User: The target is an MmcQ/YjbR family DNA-binding protein from Bacteroidota.

Target sequence: MNIEEAREACIAIKGATETFPFGEDVLVYKIMDKMYAYMALDSKDGEFWLNLKCDPEKAIELREQYTGIKPGFHSNKKYWNTIVLDSDVPDKLIKELILHSVDEVIKKLTKVKQTEYNNLPNS

Starting minibinder: SIEARLTRMLNRHKALLGKAQANKAAAEQAAANGASGEPDEEQQEQIDGYQDEIDISQNLIGFAESLLADLQ

Here is the predicted structure of the unmutated complex.
Amino acid sequence: MNIEEAREACIAIKGATETFPFGEDVLVYKIMDKMYAYMALDSKDGEFWLNLKCDPEKAIELREQYTGIKPGFHSNKKYWNTIVLDSDVPDKLIKELILHSVDEVIKKLTKVKQTEYNNLPNS
Amino acid sequence: SIEARLTRMLNRHKALLGKAQANKAAAEQAAANGASGEPDEEQQEQIDGYQDEIDISQNLIGFAESLLADLQ
Repeated sequence: MNIEEAREACIAIKGATETFPFGEDVLVYKIMDKMYAYMALDSKDGEFWLNLKCDPEKAIELREQYTGIKPGFHSNKKYWNTIVLDSDVPDKLIKELILHSVDEVIKKLTKVKQTEYNNLPNS
Repeated sequence: SIEARLTRMLNRHKALLGKAQANKAAAEQAAANGASGEPDEEQQEQIDGYQDEIDISQNLIGFAESLLADLQ
């Protein structure tokens, strides 16, 4: 999966918005005004990095299985996981991890906001 | 230049990190001053949002520093 395909997968999420809140160099994807994904538009060693929320135990397991799954530079590495695009990570898994990040955001919303999100039309 | 752009990215996120840390601390203090001394559901959601801003800014600082180091 390249950067263009990753952007398409992120914006396809129900209720997703794409913004540049920090200037031109970083894309942020939100649902219900909460970040679930972000990407710097600069590459590291020719590769773009997609950052997703992830269950801490799942993140550790994934990093053991895939070279392209990293902790990144977060001080709090428990809740954010970095996916290197165009790596050993299959497209199907990246799409599953995007959905997983959305679920991690939803479960921390207020109950009112969870209901509002669940009632949004799927398209 | 690329170096100038990465330096601006670095400085922007250092400033945003400081703001996010201050906002989180203020939200935590407001919750502590409340009737229960603990955040309610909305206060916790707000605190979690500031933590997300802290996390993303820390990562982008490290990322920008790594890219600047690659230019050396």

Reply: Every structure and outcome here is computed, so each verdict reflects a prediction rather than an assay.

User: Binder R5, on the first helix, forms a salt bridge with target D42. Say we make R5N: predicted gain, loss, or no real change in binding?

Reply: A large predicted loss. The candidate cannot be placed reliably on the target. Short, neutral asparagine probably cannot replace arginine's pairing with the acid.

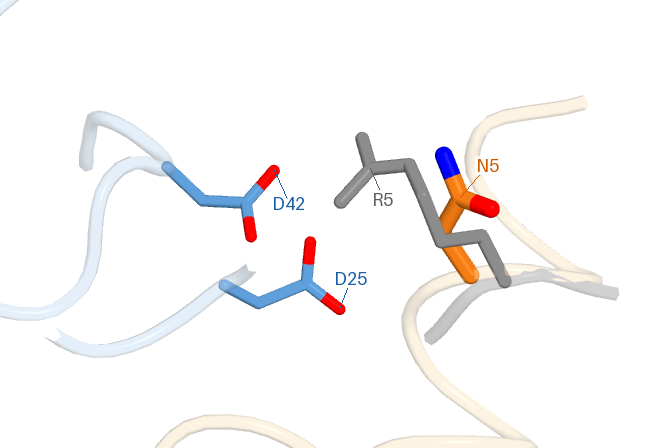
R5N overlaid on the starting pose near target D25 and D42, with the old side chain gray, the new one orange and target residues blue. Throughout, dashed lines are the polar contacts of just the one model drawn; the text follows the consensus of the predictions, so the two can differ.

User: On the second helix, binder N59 hydrogen-bonds to target Y38 and the F73 backbone, and lies against F73 and H74. True or false: N59M is predicted to bind less tightly.

Reply: True, far less tightly, with no dependable binding mode predicted. Methionine lacks the amide that makes those hydrogen bonds, which may be why.

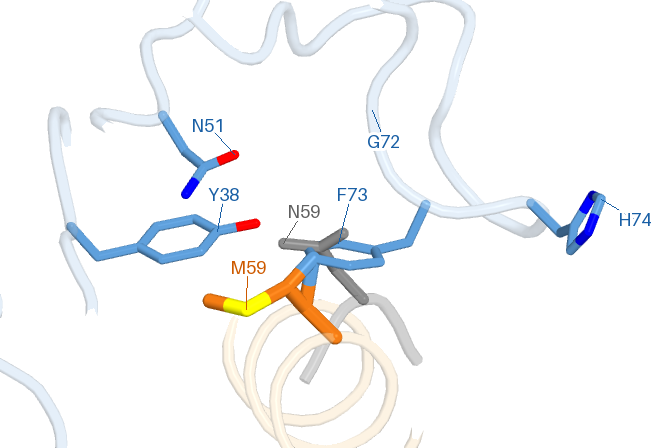
N59M among target Y38, F73 and H74.

User: Binder D55 touches target W80 and hydrogen-bonds to it. Evaluate D55S: better predicted binder, worse, or equivalent?

Reply: A much worse predicted binder, of uncertain placement. Serine can hydrogen-bond, but may lack the reach or charge needed here.

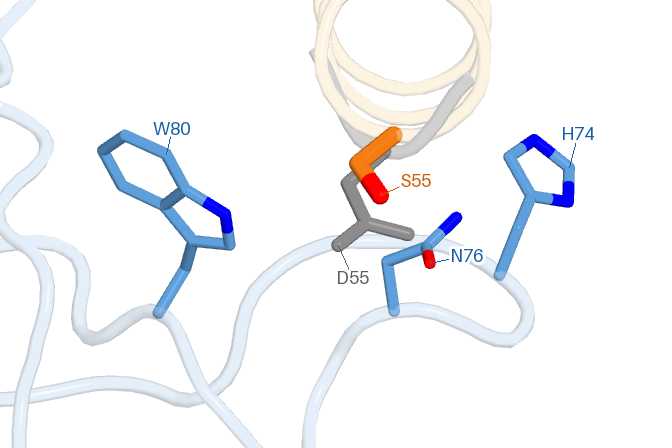
D55S beside target H74, N76 and W80.

User: If R5I replaced the binder's bridge to target D42, would predicted binding suffer?

Reply: Yes, severely, and no convincing complex emerges. With both polar and hydrophobic replacements losing, arginine's length and charge seem important.

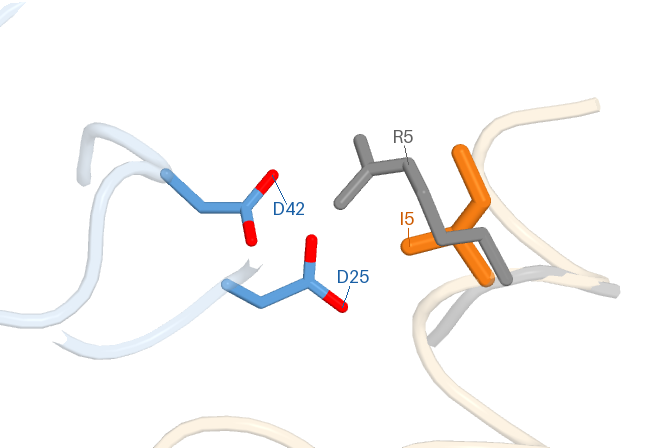
R5I overlaid on the starting pose near target D25 and D42.

User: Binder E45 contacts target K34 and T110 and forms a salt bridge with K113, while binder D55 meets target W80. Does E45I+D55M compromise modelled binding?

Reply: Yes, heavily, leaving the modelled geometry unresolved. Trading acids for hydrophobic side chains probably suits this lysine-rich surface poorly, though the blame cannot be divided.

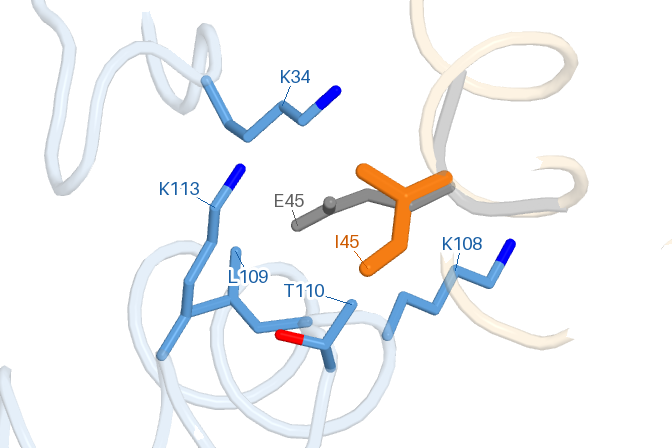
E45I overlaid on the starting pose near target K34, T110 and K113.

User: Binder F63 nestles among target A40, D42, K44, W49 and F73, and binder L67 rests against target D42 and K44. After F63D+L67V, how well should it bind?

Reply: Far less well, by prediction, and its contacts cannot be trusted. Plausibly, aspartate gives up aromatic packing and repels target D42 while valine shortens the neighboring contact, but neither effect is isolated.

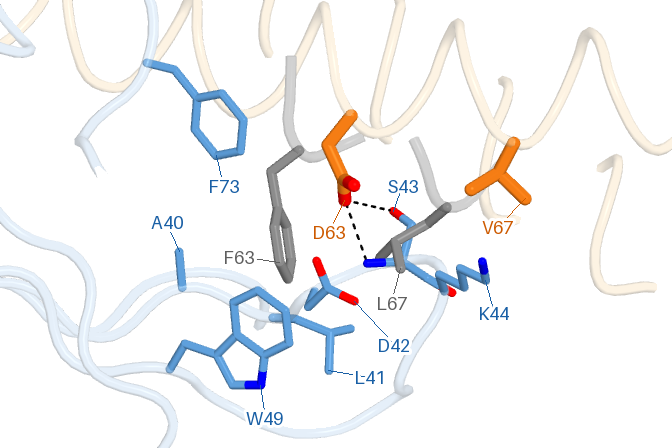
F63D+L67V facing target D42, K44, W49 and F73.

User: Binder Q58 hydrogen-bonds to target S75, and binder N59 to target Y38 and F73. Say we introduce Q58W+N59V: gain, loss, or no real change?

Reply: A large predicted loss, with no settled placement. Removing both amides may undo those hydrogen bonds, and tryptophan's bulk could add to the cost. The starting design remains the incumbent.

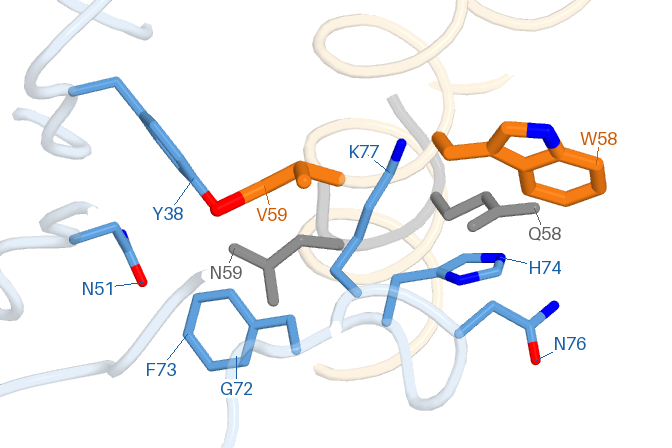
Q58W+N59V near target Y38, F73, H74 and K77.

User: Binder N33 has no steady target contact, while binder I56 sits against target F22, M35 and Y38. True or false: N33D+I56V is expected to bind less tightly.

Reply: False; it is predicted to bind more tightly and becomes the incumbent. V56 keeps those partners and adds target W80, while binder R12 gains contact with target G23. The smaller valine may seat better in this hydrophobic patch, though N33D could also contribute.

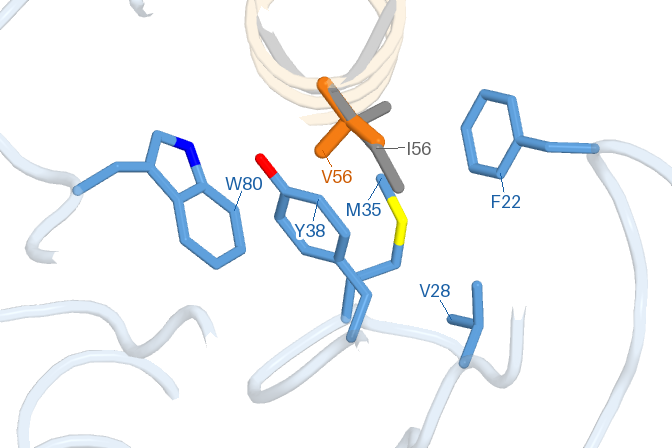
I56V among target F22, M35, Y38 and W80.

User: Binder V56 now occupies that patch, with binder D55 against target W80. Evaluate D55N+V56M: better, worse, or equivalent?

Reply: A far worse predicted binder, lacking a reliable bound arrangement. The lost charge, crowding by the longer methionine, or both could be responsible.

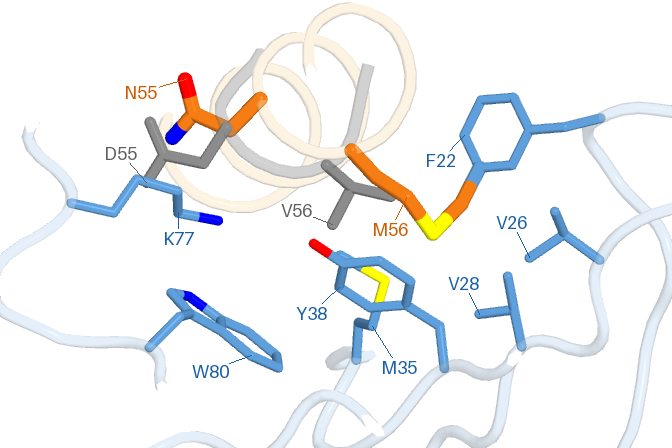
D55N+V56M near target F22, M35, Y38, K77 and W80.

User: Binder S66 hydrogen-bonds to target K44 and touches F73. If S66W were made, would binding suffer?

Reply: Yes, predicted binding suffers. Tryptophan lies against target K44, W49 and F73, but the hydrogen bond goes. Binder F63 also loses target K44, and binder L67 loses target D42, suggesting that the large ring disturbs its neighbors' fit.

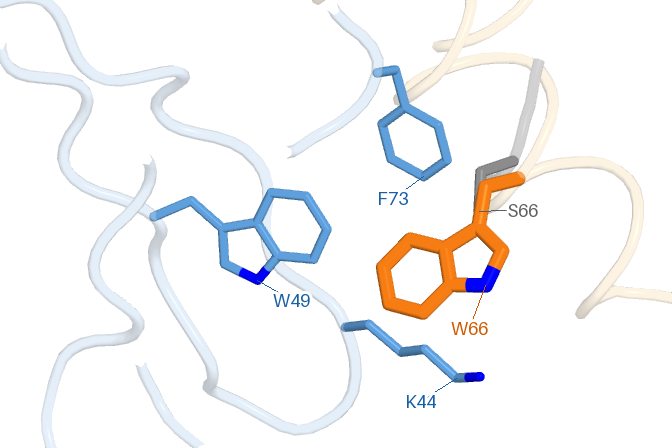
S66W beside target K44, W49 and F73.

User: Binder E42 only grazes target T110, while binder L67 contacts target D42 and K44. Does E42Q+L67S compromise binding relative to the incumbent?

Reply: Yes, the predicted drop is large. Q42 has no steady partner, S67 just brushes target K44, and binder L60 loses target Y38. New contacts from binder E53 to target F22 and binder N59 to target N51 do not compensate. Lost leucine packing is a plausible cause, though it is not isolated.

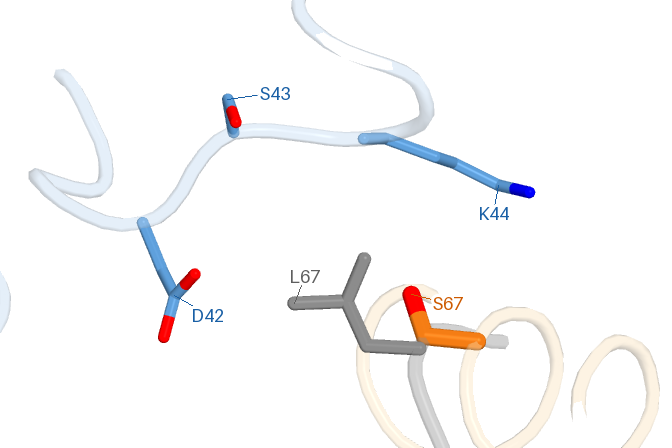
L67S near target D42, S43 and K44.

User: Binder H13 leans on target F22. After H13F, how well does the candidate bind?

Reply: Better than before, by prediction, making it the new incumbent. F13 keeps target F22 and adds V26, while binder R5 gains a salt bridge to target D25. A nonpolar ring probably suits this hydrophobic spot better than histidine does.

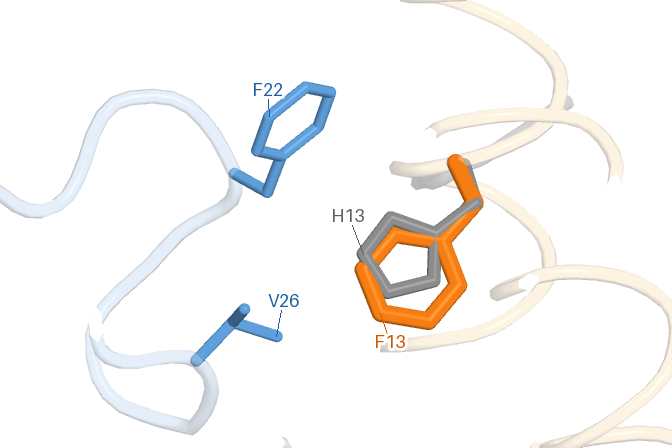
H13F beside target F22 and V26.

User: Binder R5 now pairs with target D25 and D42, and binder R12 touches target G23 and pairs with D25. Say we make R5Y+R12T: gain, loss, or no real change?

Reply: A predicted loss. Y5 contacts and hydrogen-bonds to both target acids, while T12 only skims target F22. Neutral hydrogen bonds may be a poor exchange for salt bridges, but this candidate alone cannot show which substitution matters.

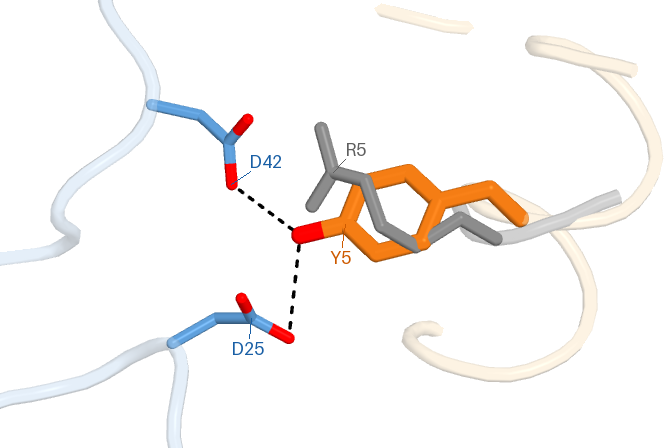
R5Y facing target D25 and D42.

User: Binder Q58 contacts target H74, including through a backbone hydrogen bond, and binder A69 has no steady partner. True or false: Q58E+A69E should bind less tightly.

Reply: False; predicted binding is roughly equal, so the incumbent stays. E58 lightly touches target F73, H74 and K77, and E69 remains unengaged. The closer contact with target H74 appears dispensable.

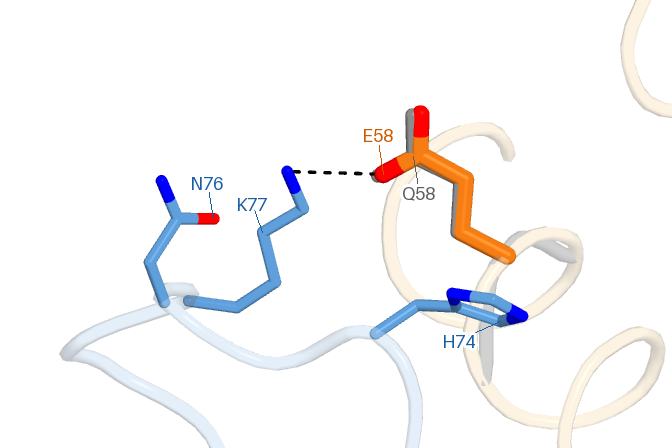
Q58E, from Q58E+A69E, near target H74, N76 and K77.

User: Binder I2 has no steady contact, and binder Q58 meets target H74. Evaluate I2E+Q58E: better, worse, or equivalent?

Reply: Equivalent in the prediction, and not carried forward. E58 keeps target H74 and forms a salt bridge with K77, while binder E2 sits near the like-charged target D42. Attraction and repulsion might cancel, or both might be minor.

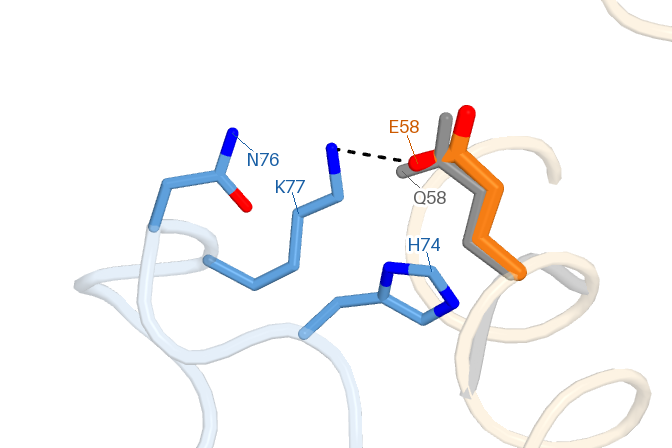
Q58E, from I2E+Q58E, near target H74, N76 and K77.

User: Binder Q29 also lacks a steady partner. If Q29A+Q58E were made, again changing the residue against target H74, would binding suffer?

Reply: No, it is predicted to hold steady, and the incumbent stays. A29 makes no lasting contact and E58 scarcely reaches target H74. Across these pairings, glutamate at binder position 58 looks tolerated without clear benefit.

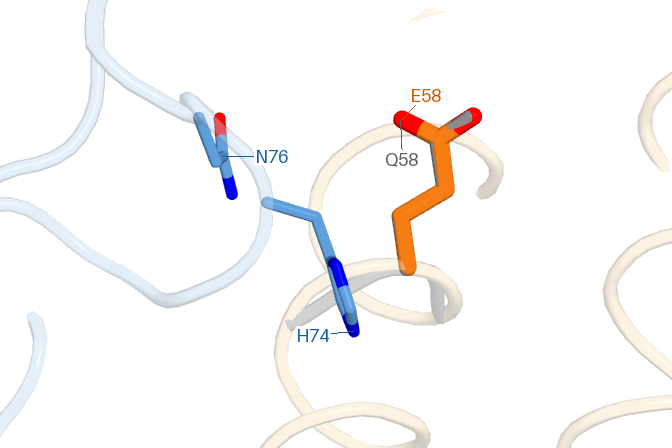
Q58E, from Q29A+Q58E, near target H74 and N76.

User: Binder R12 touches target G23 and bridges to D25. Does R12T alone compromise binding?

Reply: No, it is predicted to match the incumbent, which is retained. T12 merely grazes target F22, and binder Q58 loses its backbone hydrogen bond to target H74. The R12 salt bridge thus seems expendable, pointing to R5Y as the likely cost in R5Y+R12T.

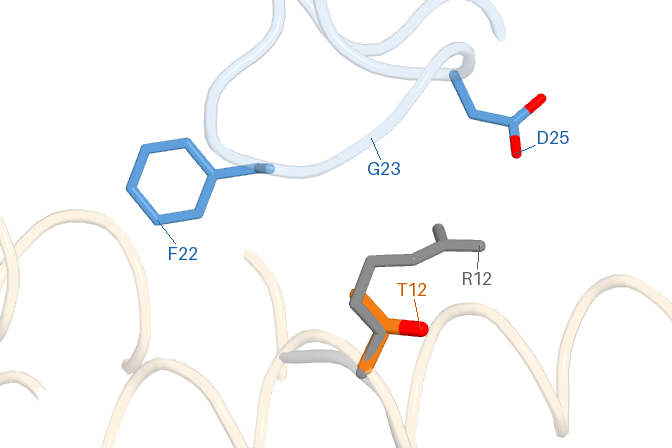
R12T near target F22, G23 and D25.

User: Which design ranks best overall?

Reply: The one carrying H13F+N33D+I56V, predicted to bind far better than the start, in a confidently modelled complex.

Its sequence: SIEARLTRMLNRFKALLGKAQANKAAAEQAAADGASGEPDEEQQEQIDGYQDEIDVSQNLIGFAESLLADLQ

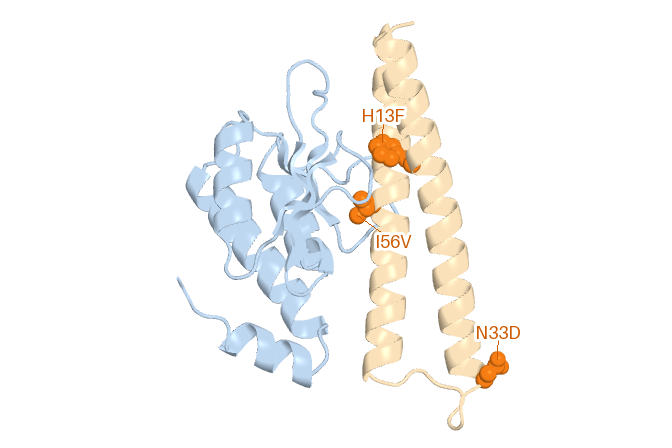
The whole final complex, with the target pale blue, the binder pale orange and the H13F, N33D and I56V side chains as orange spheres.

User: What does this target want from a binder?

Reply: The predictions favor well-fitted nonpolar side chains against target F22, V26, M35 and Y38: phenylalanine at binder position 13, a compact residue such as valine at 56, and leucines at 16 and 60, though those leucines are never varied. Binder F63 and L67 cover the surface around target K44 and W49, with support only from paired substitutions.

Around that packing, they favor specific polar partners: binder R5 for target D25 and D42, binder N59 for target Y38 and the F73 backbone, binder D55 near target K77 and W80, and a small hydrogen-bonding residue at binder position 66. Binder acids E45, D52 and D70 pair with target K113, K53 and K44, although their individual worth is untested.

They disfavor neutral replacements at binder positions 5 and 55, hydrophobic ones at 59, bulk at 66 and, less certainly, smaller or polar residues at 63 and 67. Binder positions 12 and 58 appear more forgiving, accepting threonine and glutamate respectively.